Reading a minibinder interface on a dipeptidylpeptidase IV N-terminal domain protein

The target is a dipeptidylpeptidase IV N-terminal domain-containing protein from unclassified Spirochaetota, possibly just one domain of it. Its site consists mostly of beta strands, with aromatic, aliphatic and charged side chains.

Target sequence: MELDHPIYRNNEDSSAEREPVFSPDGSKCAFRYRDNGIWYVNVGDEVFGGYDWVQTPRFSDDSESFGFIYKKDGLTYLNINGKIFGGYQHFAFRFVETHRVVMVYEHEGDIYIDEL

The starting minibinder, 66 residues long: SRYIMDFASEEDKEAGKVILRVLQELEWTLETPDEVIFQLTKALMDMSDARRRRILNKILDVLKNN

Predicted starting complex, target first:
């Protein structure tokens, strides 16, 4: 893998200057960045992206999980540990009680509450 | 498991959708809970204080925002 791959380039794009977030145990680092209008997220060694927009990722209090909301093609999704939820109008989530995931989202005219 | 959030009226439900959208957008641009709360208050100034407080608290209680 070449060092000039987009995931290793400098972060001088407008959104790439946001501070990285570390897992509570310090073992992982995550951040979002924008490259030519396209948004990506780096979590440890993994790269996610091709998004219209993405939030700064978050870690669970036990450091075992990460999560972030992203938008693609007019819909909102949640990525938890690489697993995708959504295709909803609006979507919010939180890690609660160290590791549980609580979701609130708008779908087909209603607001739903869901847990993982 | 999944369930639909209950609202006292259709007007409250529509307000909840606006609040959820604003919360999502502020989380995309802001980094602290205090900053998010401040901007939510500004974005919702046109709603009655009682309705705004009720709906905001309903959503935040589910998310347990500390």
């Amino acid at each position: 893998m070449e060092l000039d791959h987009p995931i290793y380039r400098n972060n001088e794009d407008s959104s790439a200057e946001r501070e990285p977030v570390f897992s509570p145990d310090g073992s992982k680092c995550a951040f979002r960045y924008r490259d030519n209008g396209i948004w990506y997220v780096n979590v440890g060694d993994e790269v996610f992206g091709g998004y219209d927009w993405v939030q700064t990722p978050r870690f669970s209090d036990d450091s075992e999980s990460f999560g972030f909301i992203y938008k693609k093609d007019g819909l909102t999704y949640l990525n938890i540990n690489g697993k995708i939820f959504g295709g909803y109008q609006h979507f919010a989530f939180r890690f609660v009680e160290t590791h549980r995931v609580v979701m609130v989202y708008e779908h087909e005219g209603d607001i739903y509450i869901d847990e993982l | 498991s999944r369930y639909i959030m209950d609202f006292a009226s259709e007007e409250d439900k529509e307000a909840g959708k606006v609040i959820l959208r604003v919360l999502q957008e502020l989380e995309w641009t802001l980094e602290t809970p205090d900053e998010v709360i401040f901007q939510l208050t500004k974005a919702l100034m046109d709603m009655s204080d009682a309705r705004r407080r009720r709906i905001l608290n309903k959503i935040l209680d589910v998310l347990k925002n500390n």

All structures and binding effects here come from computation, not laboratory measurement. Each trial makes replacements in the reference, the best design so far.

Do E to D at position 31 and V to L at 62 improve binding, or are they a liability?

Result: A large predicted liability, with no reliable pose. In the reference, loop residue E31 pairs with target R18, and V62 in helix 3 rests on target V104 and I113. A shorter acid or bulkier hydrophobe may fit poorly.

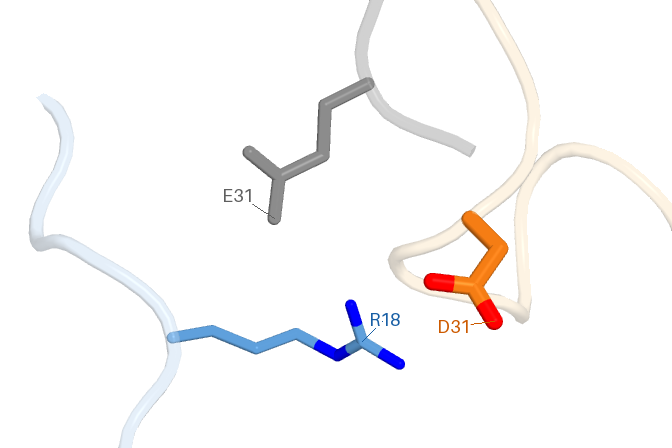
E to D at 31 near target R18, with old side chains gray, new ones orange and target residues blue. In every panel, a dashed line is a polar contact in that particular model; the text follows the consensus of the predictions, so the two can differ.

Do S to N at position 1, R to I at 2 and W to Y at 28 push affinity up or down?

Result: Far down, in the prediction, and the pose becomes uncertain. Isoleucine cannot supply R2's hydrogen bond to target Y105, and tyrosine offers less surface than W28 lays against target W53 and K71. Either loss could matter.

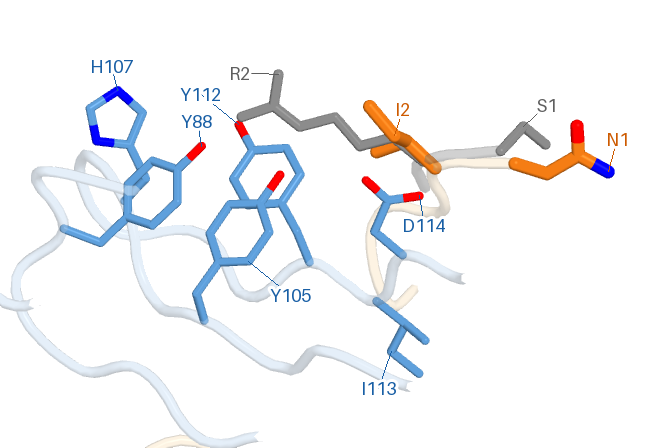
R to I at 2 and S to N at 1, with target Y105, Y112 and D114.

Is binding gained or reduced with S to N at position 1, R to E at 2 and V to D at 36?

Result: Greatly reduced, by prediction, without a dependable pose. Glutamate at 2 would put a negative charge beside target D114. Binder V36 has no steady target contact, but charging it might disturb helix 2.

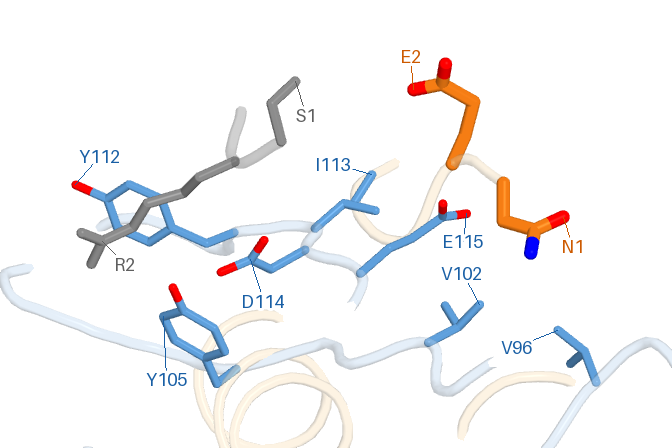
R to E at 2 and S to N at 1, overlaid near target Y105 and D114.

Do R to K at position 21 and R to V at 52 disrupt association with the target?

Result: No, association is predicted to improve, and this becomes the reference. K21 in helix 1 lies against target H90 as arginine did, while position 52 stays off the interface. Binder L30 newly meets target R94, but the contacts do not say which replacement helps.

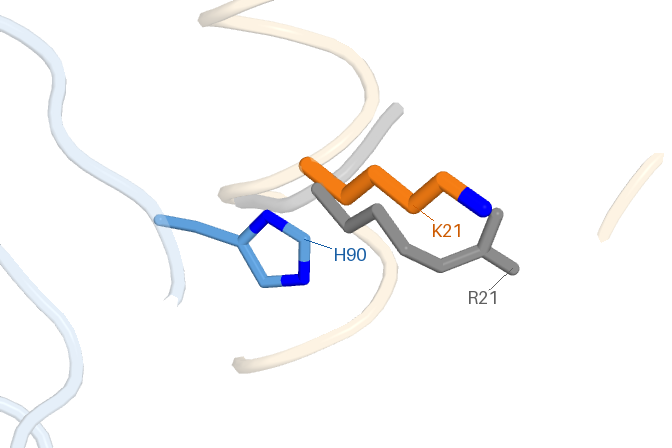
R to K at 21 beside target H90.

Could L to I at position 20, Q to N at 24 and E to S at 27 boost binding?

Result: No, predicted binding drops sharply, and no convincing pose emerges. In the reference, L20 nestles among target H90, V104, Y105 and E106, while Q24 and E27 hydrogen-bond to the target backbone at F91 and T56. Altered branching and shorter reach may loosen these contacts.

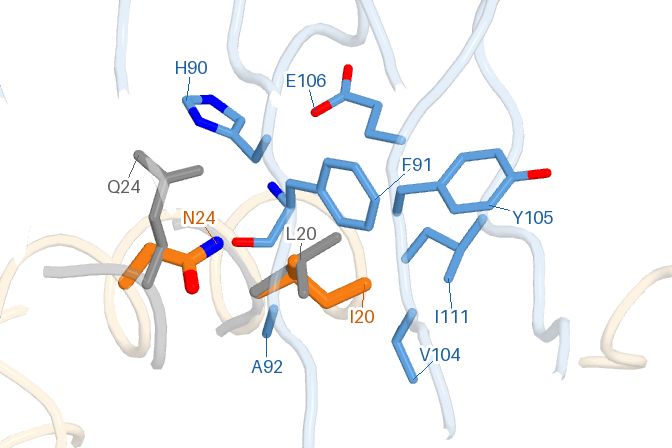
Q to N at 24 and L to I at 20, overlaid near target H90, F91 and V104.

Are S to N at position 1, M to L at 5 and Q to N at 24 worth making?

Result: Probably not; binding is predicted to fall. Position 1 still only grazes the target, and L5 retains methionine's contacts with target I111 and I113. N24 keeps the bond to target F91 but loses target H90, suggesting that glutamine's extra length is useful.

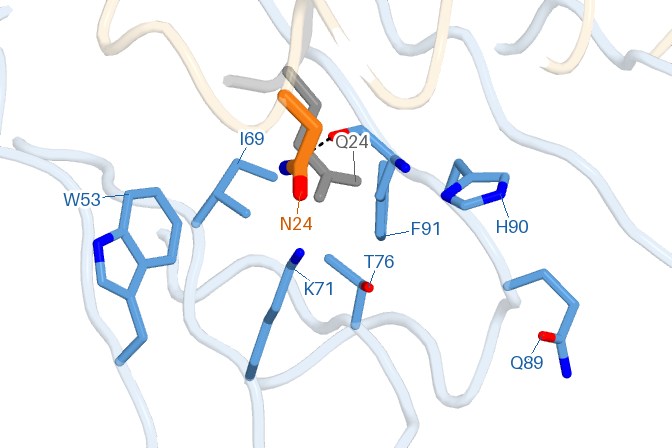
Q to N at 24 near target H90 and F91.

Do M to F at position 5 and K to S at 21 improve binding, or are they a liability?

Result: A predicted liability. F5 keeps the backbone bond to target I111 and the packing on I111 and I113, and S21 still touches target H90. Binder Q24 and E25 even gain polar partners, so the contacts leave the decline unexplained.

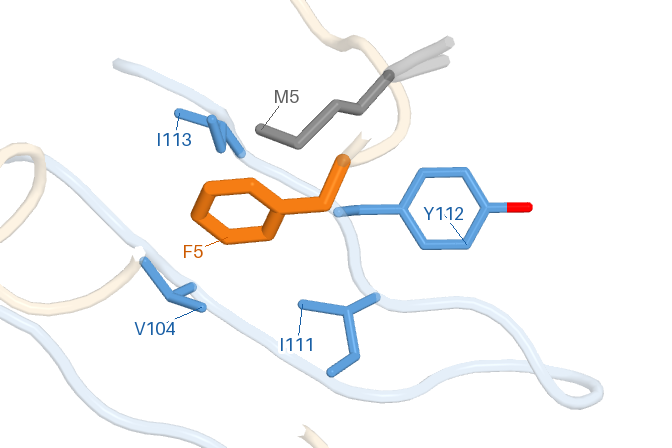
M to F at 5 beside target I111 and I113.

Which way does affinity move with M to Y at position 5, L to M at 30 and V to P at 62?

Result: Steeply down, as modelled, with no trustworthy pose. Binder M5 and V62 both lean on target I113 in the reference, and L30 on target R94. Proline could distort helix 3, and tyrosine may suit the greasy patch poorly.

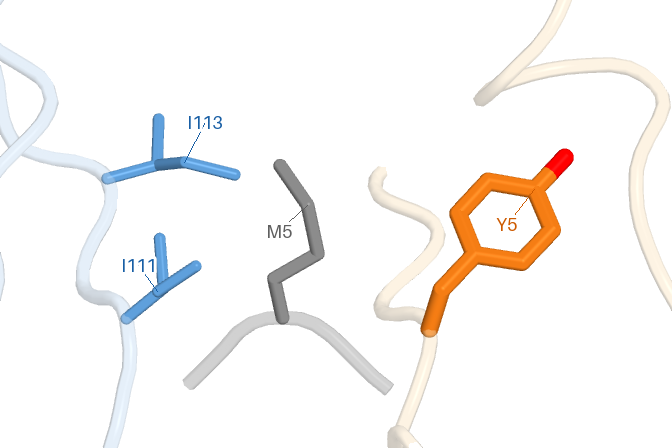
M to Y at 5, overlaid near target I111 and I113.

Is binding gained or reduced with L to I at position 23?

Result: Gained, in the prediction, making this the reference. L23 in helix 1 has no steady target contact, and I23 just brushes target A92. Binder E25 gains a salt bridge to target K71 and binder L63 reaches target A92, while binder L30 leaves target R94. The benefit may come indirectly, from how the helices settle.

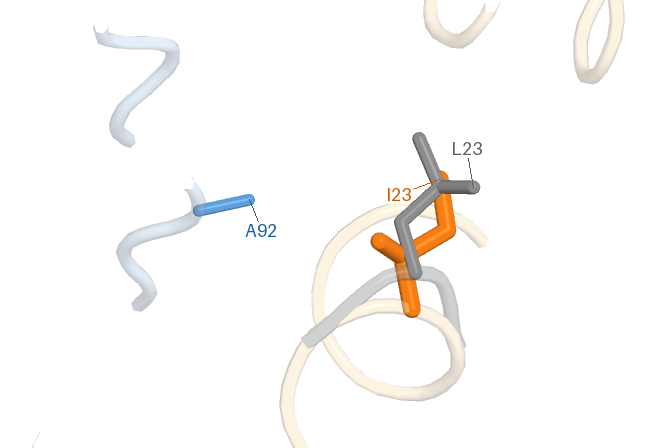
L to I at 23 near target A92.

Do Y to N at position 3, I to L at 4 and E to S at 25 disrupt association?

Result: Yes, severely, according to the prediction, which yields no firm pose. Binder Y3 pairs backbone to backbone with target I113, and I4 rests on target D110 and Y112. Both new residues favor extended strand geometry less, and serine at 25 cannot form the salt bridge to target K71.

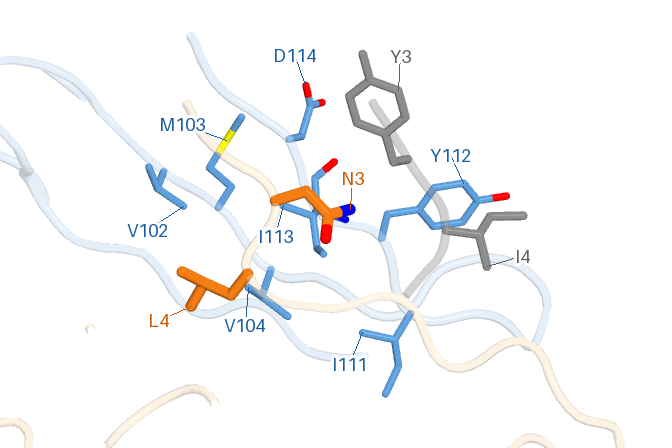
I to L at 4 and Y to N at 3, overlaid near target Y112 and I113.

Could E to D at position 25, A to E at 43 and N to F at 66 boost affinity?

Result: Yes, a large boost is predicted, and this becomes the reference. Terminal N66 hardly touches the target, whereas F66 spreads over target R100, V102, I113 and E115. D25 preserves the bridge to target K71, and E43 makes no steady contact. Covering nonpolar surface with the ring is the likeliest explanation, though it is not tested alone.

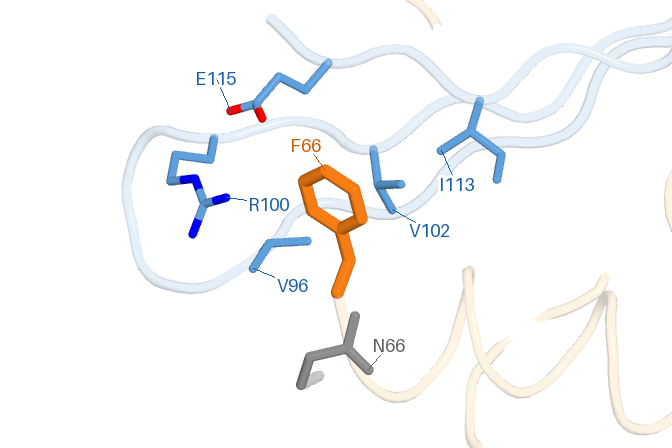
N to F at 66 among target R100, V102, I113 and E115.

Is L to E at position 63 worth making?

Result: Probably not; predicted binding falls heavily. L63 in helix 3 packs against target A92, F93 and V104, and its backbone bonds to target R94. E63 gives all this up and touches target V96 instead. The hydrophobic patch probably cannot accommodate a charge.

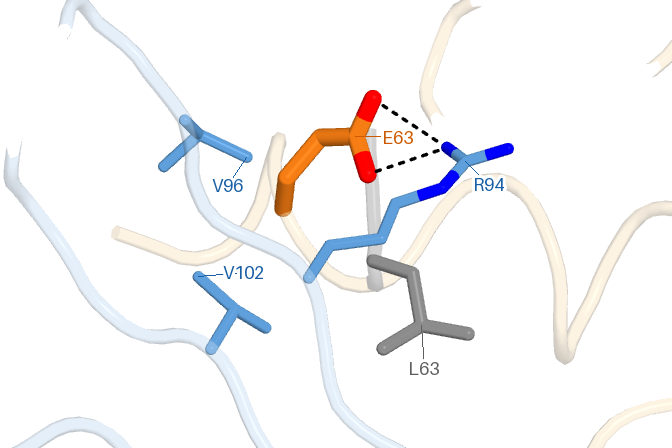
L to E at 63, with the old binder overlaid, near target R94, V96 and V102.

Does E to M at position 27 improve binding, or is it a liability?

Result: A major predicted liability. Loop residue E27 forms a salt bridge with target R32, bonds to the backbone of target T56 and lies against target W53 and Q55. M27 touches only target A92, and binder W28 and D25 lose polar contacts despite gains nearby. The carboxylate appears to hold this loop in place.

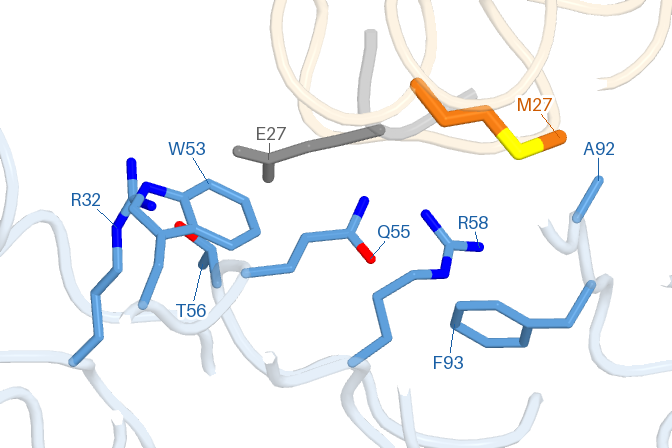
E to M at 27 with target R32, W53, T56 and A92.

Do L to Y at position 20 and L to M at 63 push affinity up or down?

Result: Far down, as computed, leaving no credible pose. Both binder leucines pack on target V104 in the reference. Tyrosine may crowd that surface, and flexible methionine may fill it less snugly, but their effects cannot be separated.

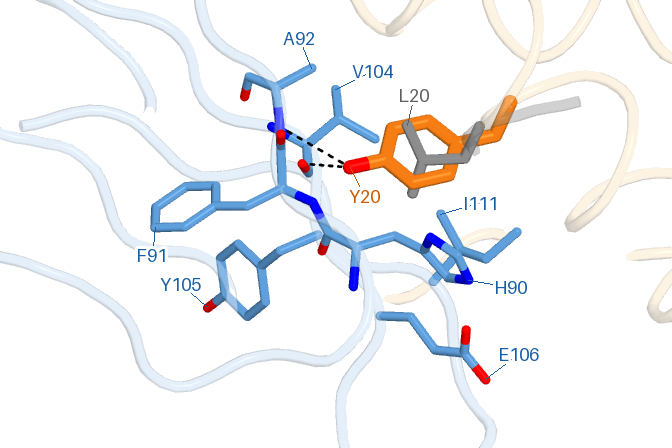
L to Y at 20 near target H90, V104, Y105 and E106.

Is binding gained or reduced with L to P at position 30 and K to Q at 64?

Result: Reduced, by prediction. P30 still touches target R94, and position 64 keeps its backbone bond to that residue. Binder F66 loses target R100, but the contacts explain little else.

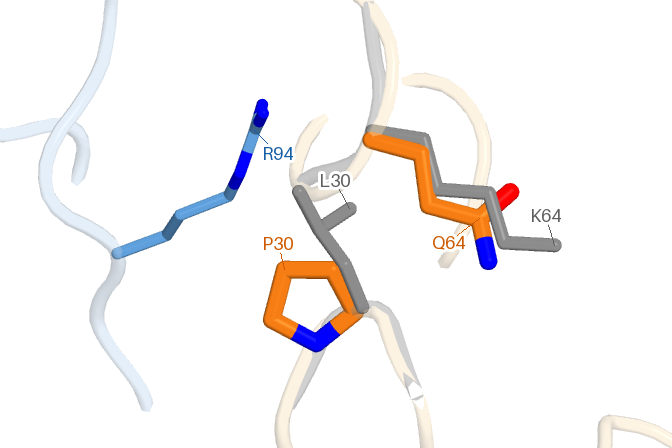
L to P at 30 and K to Q at 64 around target R94.

Do Q to R at position 24 and N to D at 65 disrupt association?

Result: Yes, a strong disruption is predicted. Binder Q24 hydrogen-bonds to target T76 and the F91 backbone, and packs on target H90 and F91. R24 instead meets target I69 and sits near positive target K71, which loses its bridge to binder D25. D65 gives up a faint touch on target R94. Charge repulsion and lost hydrogen bonds are plausible causes.

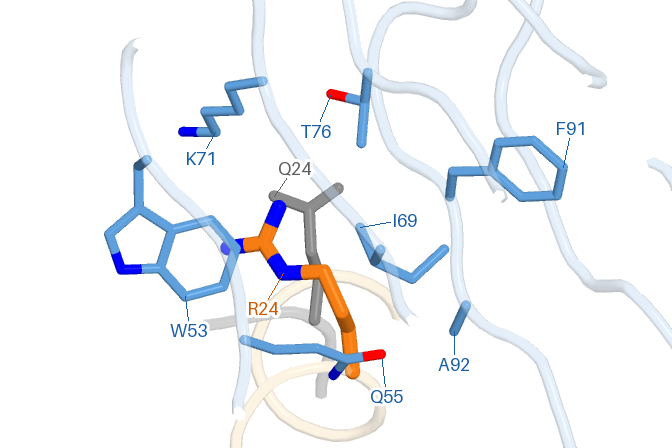
Q to R at 24 near target I69, K71, T76 and F91.

The best design comes from the eleventh trial and is predicted to bind far better than the start, with a confidently modelled interface. It carries K21, I23, D25, E43, V52 and F66.

Final sequence: SRYIMDFASEEDKEAGKVILKVIQDLEWTLETPDEVIFQLTKELMDMSDARVRRILNKILDVLKNF

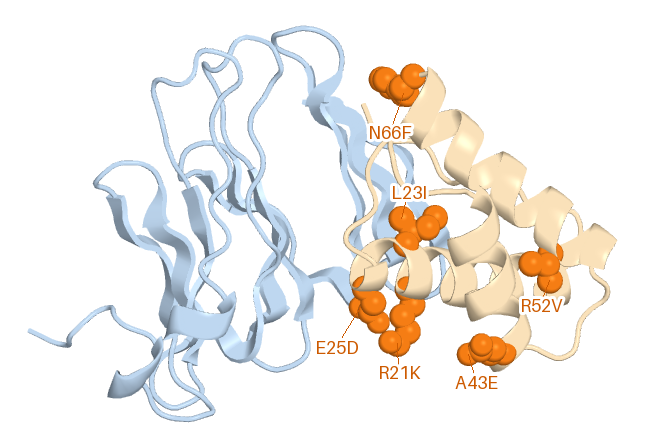
The final complex, target pale blue and binder pale orange, with changed side chains as orange spheres.

The predictions favor a binder whose positions 3 and 5 pair with the target backbone at I113 and I111, supported by binder R2, I4 and M5. They favor aliphatic side chains at binder positions 20, 62 and 63 around target V104, isoleucine at 23, and probably an aromatic ring at 66 over target V102 and I113. The preferred polar anchors are glutamine at 24 for target T76 and F91, an acid at 25 for target K71, and glutamate at 27 for target R32.

The clearest things to avoid are a negative charge at 63 and a nonpolar replacement at 27, each tested alone. Combined trials also argue, less firmly, against removing arginine at 2, replacing methionine at 5, reshaping 20 or 62, and shortening or positively charging 24.